Engineer: The target is a DUF3077 domain-containing protein: MIKPTPNPPISLFTVADHLKTEDLLVNLTETLASAEALMSDFAFELDGAKREGALGVTQLIGLAKLLADRVLESSERLTA

The starting antibody Fv, numbered sequentially along each chain, is: VH: EVQLQQSGTVLARPGASVKMSCEASGYITPALWTHWVKQRPGQGLEWIGAIQENLGIRSYIQKFKGKAKLTAVTSTTSVYMELSSLTNEDSAVYYCTLVRRARGIDYWGQGTLVTVSA VL: EIVLTQSPVTLSVTPGDSVSLSCRASRDVGSRFHWFQQTSHESPRLLIKYASELMSGIPSRFSGSGSGTDFTLSINSVETEDFGMYFCQQAIIIQLTFGGGTKLEIK

Modelled complex:
Amino acid sequence: MIKPTPNPPISLFTVADHLKTEDLLVNLTETLASAEALMSDFAFELDGAKREGALGVTQLIGLAKLLADRVLESSERLTA
Amino acid sequence: EVQLQQSGTVLARPGASVKMSCEASGYITPALWTHWVKQRPGQGLEWIGAIQENLGIRSYIQKFKGKAKLTAVTSTTSVYMELSSLTNEDSAVYYCTLVRRARGIDYWGQGTLVTVSA
Amino acid sequence: EIVLTQSPVTLSVTPGDSVSLSCRASRDVGSRFHWFQQTSHESPRLLIKYASELMSGIPSRFSGSGSGTDFTLSINSVETEDFGMYFCQQAIIIQLTFGGGTKLEIK
Repeated sequence: MIKPTPNPPISLFTVADHLKTEDLLVNLTETLASAEALMSDFAFELDGAKREGALGVTQLIGLAKLLADRVLESSERLTA
Repeated sequence: EVQLQQSGTVLARPGASVKMSCEASGYITPALWTHWVKQRPGQGLEWIGAIQENLGIRSYIQKFKGKAKLTAVTSTTSVYMELSSLTNEDSAVYYCTLVRRARGIDYWGQGTLVTVSA
Repeated sequence: EIVLTQSPVTLSVTPGDSVSLSCRASRDVGSRFHWFQQTSHESPRLLIKYASELMSGIPSRFSGSGSGTDFTLSINSVETEDFGMYFCQQAIIIQLTFGGGTKLEIK
């Protein structure tokens, strides 16, 4: 079972200054995909209005992921 | 390209423990999850659990809680699974897979064969 | 927990036959659903991602359809290299649930 939302550790995400935009976008899209999956799992444990709210959040995360992936595809073409 | 190399075949006795490794080479984003899957001979694929070290998350299916323990070394790309209190039911091939969920791509290790016999 | 039920368990065919494999999910998984092939003693290989997107290098005789709870993998004119195990997988949650598998074997 995945732990419930723990307090994020201080070093949970540290962005190195020299990372390429492409690397940052890969991390962003994977983080969003993980969040989408975690929220979907949470939504399956809820009913009624709470479930509908959680599914709405999942959809918003999905939209953010789609947009980030489009930017990543453009970045990959530029660096190819 | 990402490649996963798993540790070698293990022959163990009932009641023992085994610790196996999964090491990735190539570019890996810290956001990825490493999953572990069991396959007994001639049977299907059974999800054991997953680890995301940077978030400190370890997830197991109920059947494997207390049986499997997932660990990682934060400064490396190595993930470990320890199986305890081995029985004949634990004889299987164990795969690690690194899932790029945003792209629908995964990478699979070659499998570690564990044989438990008296 | 999300349960995936594959049918049939075994499908015996002659090369050249066309076949369909079915997978049903216990909950709506949208299109977060994949098909894997395992031939011989190797690790599984991803054939189709997101229910219908054929992976690079996979022959066009393979296709997938469905969404939600009912999914189908089709093989048009089975070739000898296609015999082996086929697994469906949901990936809508972190736990990656697999179906029990369909064995495609030569008649």

Analyst: All structures and effects on binding here come from computation, not experiment.

Engineer: What does light p.Ile94Val do?

Analyst: It leaves predicted stability about the same. Valine at this CDR-L3 position rests against the target's Ala37 and Leu38 just as isoleucine does, so the extra carbon seems dispensable. The parent sequence keeps isoleucine.

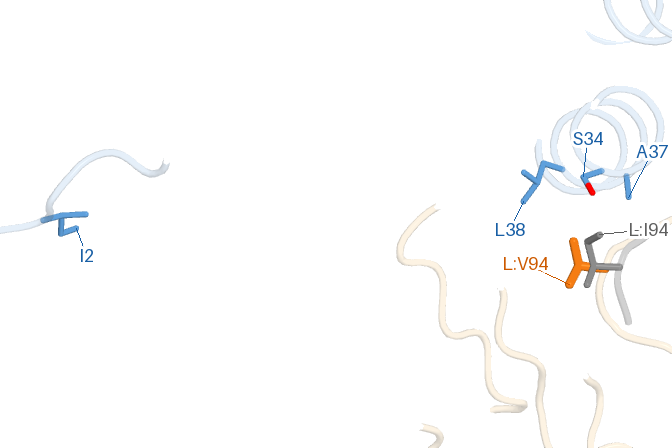
Light p.Ile94Val near target Ser34, Ala37 and Leu38, with the old side chain gray, the new one orange and target residues blue. Only one of the repeated predictions is pictured each time, with dashes for its possible hydrogen bonds; the text follows the consensus of the predictions, so the two can differ.

Engineer: And next door, light p.Ile93Thr?

Analyst: That is predicted to stabilize the complex, and it becomes the parent sequence. Threonine keeps isoleucine's packing against target Ser40, Asp41 and Phe44, while light Ile94 and Gln95 gain backbone hydrogen bonds to Asp41. A smaller, polar side chain may let the loop settle against that aspartate. Elsewhere, heavy Thr29 loses its hydrogen bond to target Asn27, and heavy Arg100 its salt bridge to Glu30.

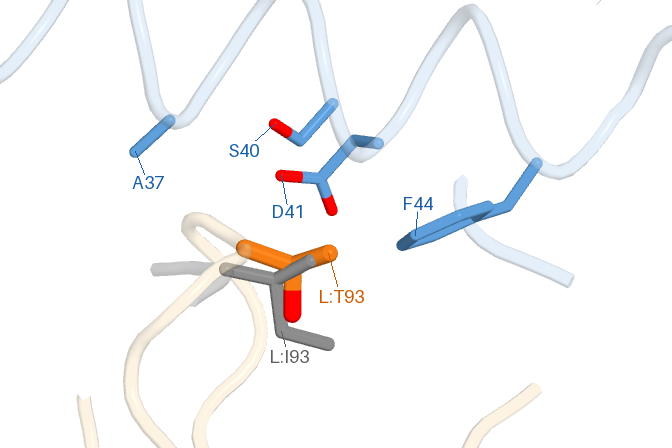
Light p.Ile93Thr with target Ser40, Asp41 and Phe44.

Engineer: How about heavy p.Leu32His/light p.Thr93Arg?

Analyst: The calculation strongly disfavors it, so the parent sequence stands. Light Arg93 forms a salt bridge with target Asp41 but gives up Ser40. In CDR-H1, histidine loses leucine's packing on target Glu30, although heavy Tyr27 gains a hydrogen bond to Asn27. Either mutation could be responsible, and the new charge pair does not rescue the variant.

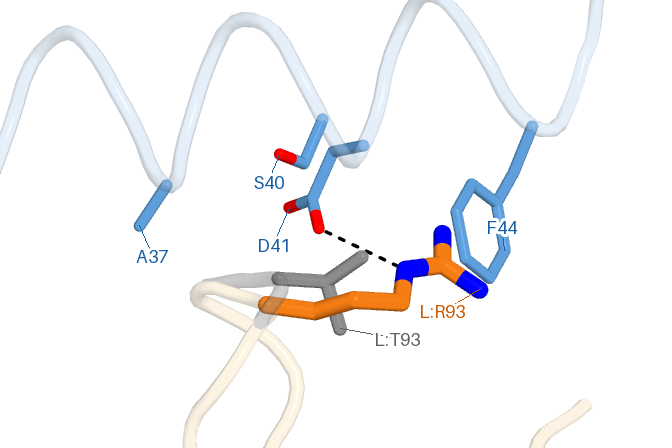
Light p.Thr93Arg with target Ser40, Asp41 and Phe44.

Engineer: What happens with heavy p.Glu53Leu/p.Arg101Ile?

Analyst: It is predicted to destabilize the complex greatly and is dropped. No reliable binding arrangement emerges, so only the old contacts are informative. Heavy Glu53 in CDR-H2 has no lasting contact, whereas Arg101 in CDR-H3 lies along target Ala33 and Ala37 and makes a backbone hydrogen bond to Glu30. Branched isoleucine might fit that surface poorly, but the two effects cannot be separated.

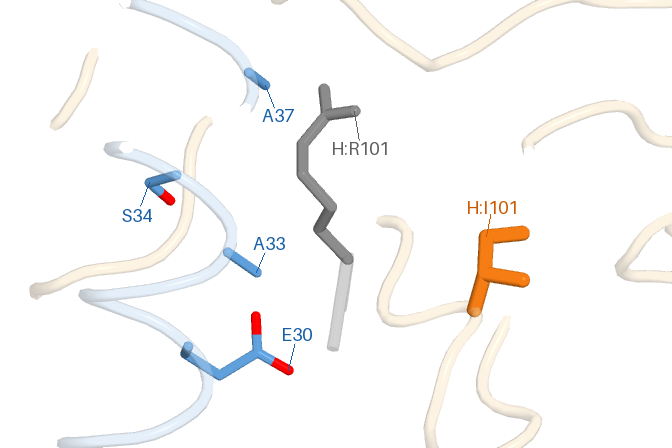
Heavy p.Arg101Ile, laid onto the parent sequence's pose, with target Glu30, Ala33 and Ala37.

Engineer: And light p.Thr93Lys/p.Ile94Tyr?

Analyst: This variant is heavily disfavored by the calculation and is also dropped. It cannot be placed on the target with confidence. The original residues sit against target Ala37, Leu38, Ser40, Asp41 and Phe44, and larger side chains may crowd that patch.

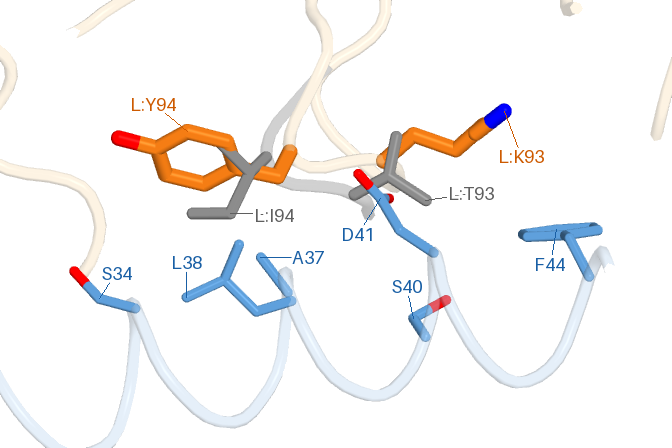
Light p.Thr93Lys/p.Ile94Tyr with target Ala37, Leu38, Asp41 and Phe44.

Engineer: What about heavy p.Thr29Tyr/light p.Arg27Glu?

Analyst: The calculation favors the pair, making it the new parent sequence. In CDR-H1, threonine touches only target Asn27, while the broader tyrosine also covers Asp23 and Val26. In CDR-L1, glutamate keeps the packing on target Phe44 and replaces a like-charge encounter with Arg51 by a salt bridge. Heavy Ala31 shifts from target Thr31 to Asn27, gaining a backbone hydrogen bond, and heavy Arg100 pairs with Glu30 again. Both mutations plausibly help, but neither is isolated.

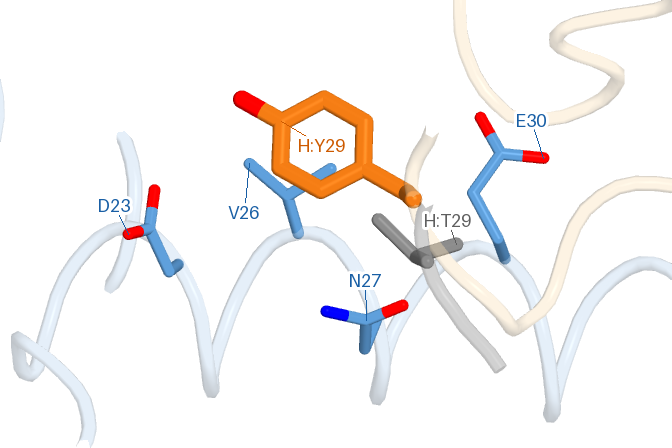
Heavy p.Thr29Tyr with target Asp23, Val26 and Asn27.

Engineer: How does heavy p.Leu32Ala/light p.Thr93Ile fare?

Analyst: Predicted stability hardly moves, and the parent sequence stays. Heavy Ala32 falls short of target Glu30, while light Ile93 touches the same residues as threonine. Light Ile94 loses its backbone bond to Asp41, heavy Tyr29 slips off Asp23 and Asn27, and heavy Ala102 gains a backbone bond to Lys65. Apparently neither heavy Leu32 nor light Thr93 is indispensable here.

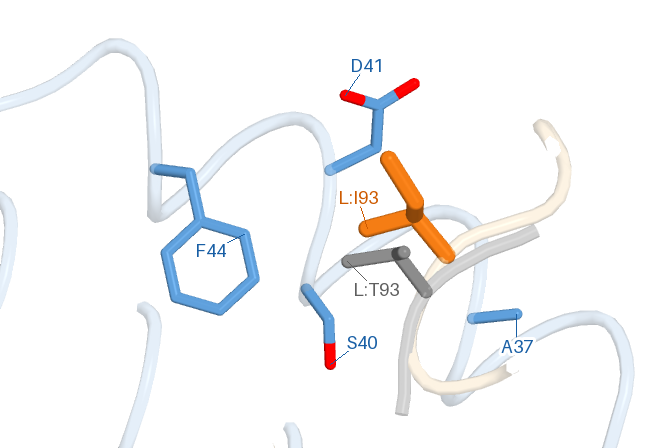
Light p.Thr93Ile with target Ser40, Asp41 and Phe44.

Engineer: And heavy p.Pro30Phe/light p.Gln95Lys?

Analyst: These are predicted to stabilize the complex, and both enter the parent sequence. Proline only grazes target Asn27. Phenylalanine packs against it, reaches the hydrophobic Leu19 and makes a backbone hydrogen bond to Asn27, possibly helped by having the amide hydrogen that proline lacks. Light Lys95 replaces a backbone bond to target Asp41 with a salt bridge, while heavy Arg100 loses its bridge to Glu30. Credit cannot be divided between the mutations.

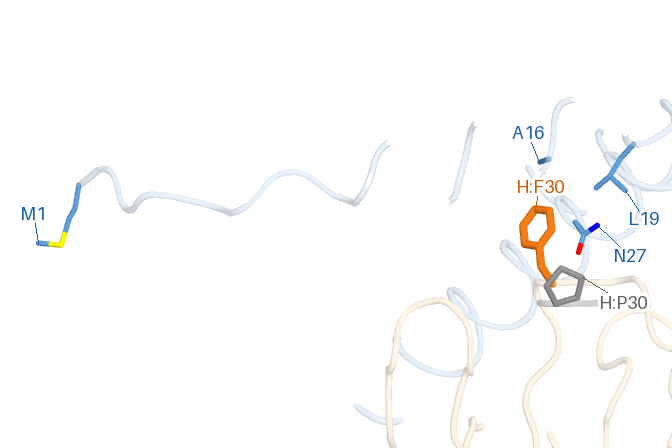
Heavy p.Pro30Phe with target Leu19 and Asn27.

Engineer: What does heavy p.Asn54Tyr do?

Analyst: The calculation is indifferent, so asparagine stays. At this CDR-H2 position it brushes target Leu12, and tyrosine merely brushes Phe13 and Val15 instead. The ring probably buries too little to matter.

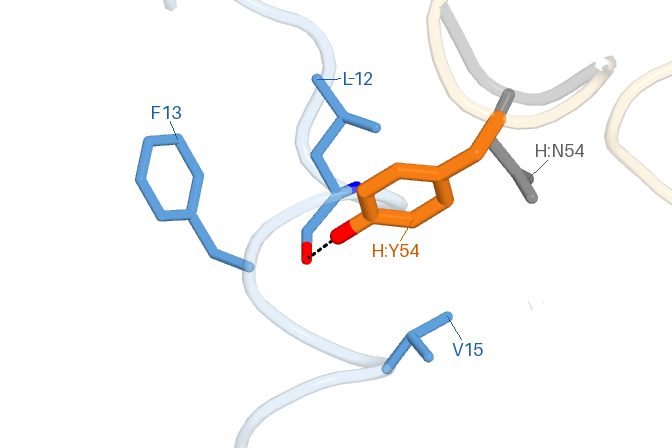
Heavy p.Asn54Tyr with target Leu12, Phe13 and Val15.

Engineer: And combined, as heavy p.Asn54Tyr/p.Arg100Gly?

Analyst: That is predicted to destabilize the complex and is not kept. Heavy Tyr54 now skims target Pro9. Heavy Arg100 lightly touches Val26 and Glu30, and glycine only Glu30, while heavy Arg103 gains contacts with both. Since tyrosine alone is neutral, glycine is the likelier cause. The contacts explain little, but it may loosen CDR-H3 or remove useful charge near Glu30.

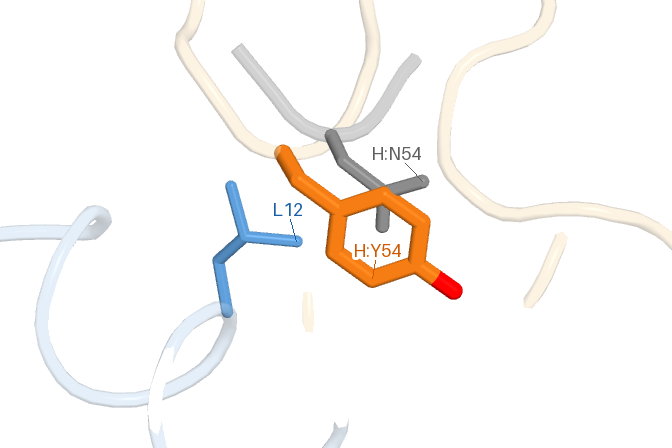
Heavy p.Asn54Tyr with target Leu12.

Engineer: What about light p.Leu96Glu?

Analyst: There is no clear predicted change, and leucine stays. Neither residue holds a contact with the target. Light Lys95 goes from a salt bridge to simple packing on Asp41, while heavy Arg100 regains its bridge to Glu30 and heavy Leu55 meets Pro8. These shifts may cancel.

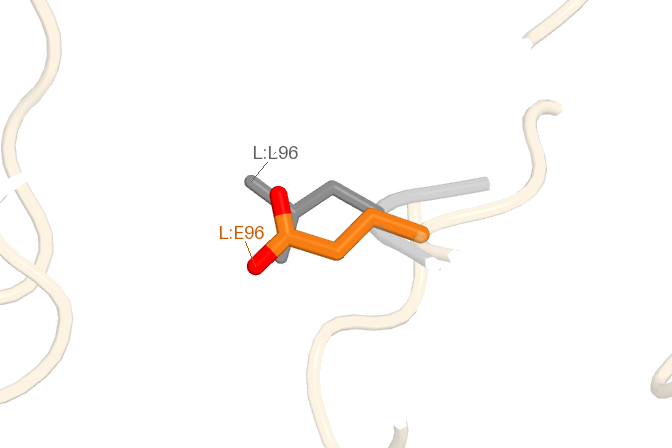
Light p.Leu96Glu, with no target residue near enough to draw.

Engineer: And light p.Gly30Ser/p.Ser31Asn?

Analyst: The pair is neutral in the calculation and is not adopted. Neither CDR-L1 position engages the target before or after. Again, light Lys95 loses its salt bridge as heavy Arg100 regains its own.

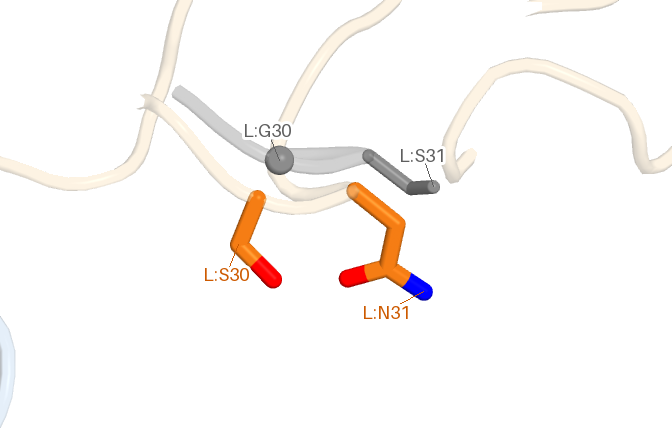
Light p.Gly30Ser/p.Ser31Asn, with no target residue close enough to show.

Engineer: How does light p.Arg32Tyr compare?

Analyst: It comes out level in the calculation, so arginine remains. In CDR-L1, arginine forms a salt bridge with target Glu36 but sits near the positive Lys65. Tyrosine hydrogen-bonds to both, so giving up an attraction along with a repulsion may be an even trade.

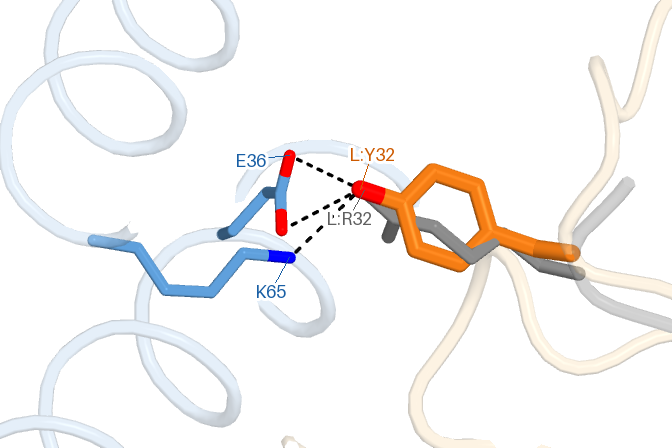
Light p.Arg32Tyr with target Glu36 and Lys65.

Engineer: And heavy p.Tyr29Leu?

Analyst: Predicted stability is essentially unchanged, and tyrosine stays. Leucine loses target Asp23 but still covers Val26 and Asn27, suggesting that this packing does not need an aromatic ring.

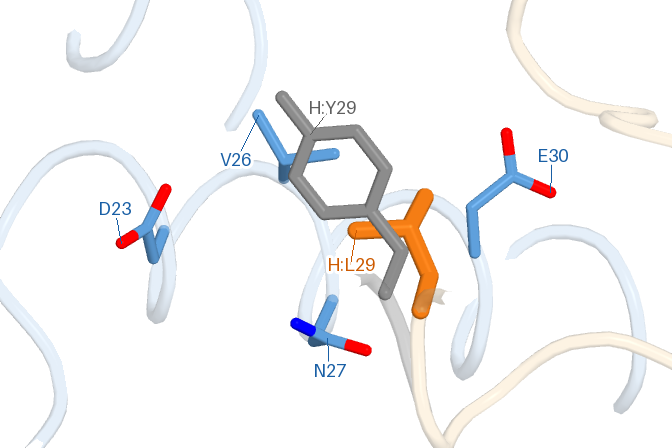
Heavy p.Tyr29Leu with target Asp23, Val26 and Asn27.

Engineer: What about heavy p.Ile57Leu/light p.Gly30Ser?

Analyst: The calculation shows no real preference, leaving the parent sequence in place. Heavy Leu57 in CDR-H2 just reaches target Leu38, which isoleucine misses, and light position 30 stays out of contact. So faint a touch probably adds little.

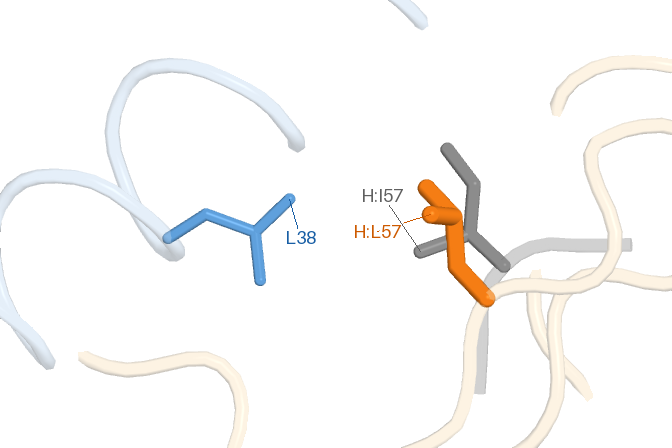
Heavy p.Ile57Leu with target Leu38.

Engineer: Which design is best overall?

Analyst: The one carrying heavy p.Thr29Tyr/p.Pro30Phe and light p.Arg27Glu/p.Ile93Thr/p.Gln95Lys. The calculation strongly favors it over the start, with moderate confidence in the modelled interface.

Its sequence is: VH: EVQLQQSGTVLARPGASVKMSCEASGYIYFALWTHWVKQRPGQGLEWIGAIQENLGIRSYIQKFKGKAKLTAVTSTTSVYMELSSLTNEDSAVYYCTLVRRARGIDYWGQGTLVTVSA VL: EIVLTQSPVTLSVTPGDSVSLSCRASEDVGSRFHWFQQTSHESPRLLIKYASELMSGIPSRFSGSGSGTDFTLSINSVETEDFGMYFCQQAITIKLTFGGGTKLEIK

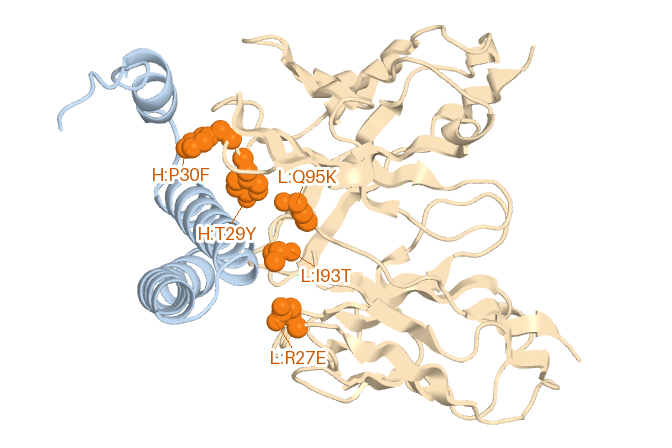
The final complex, with the target pale blue, the binder pale orange and side chains that differ from the start as orange spheres.

Engineer: So what does this target want from a binder?

Analyst: The predictions favor large hydrophobic side chains at heavy 29 and 30, covering target Leu19, Val26 and Asn27. Heavy Trp33 against Ser34 and Leu38, and heavy Arg101 and Ala102 along Thr29 to Ala37, carry the middle of the modelled interface, though none is varied alone.

On the light chain, they favor an acid at 27 facing target Arg51, compact residues at 93 and 94 around Ala37 to Phe44, and lysine at 95 near Asp41. The two charged choices are supported only within paired mutations. Light 32 accepts arginine or tyrosine beside Glu36 and Lys65.

They argue against long basic residues at light 93, bulk at light 94, glycine at heavy 100 and isoleucine at heavy 101, although each appears only alongside another mutation. Mutations that barely reach the target bring no predicted gain on their own.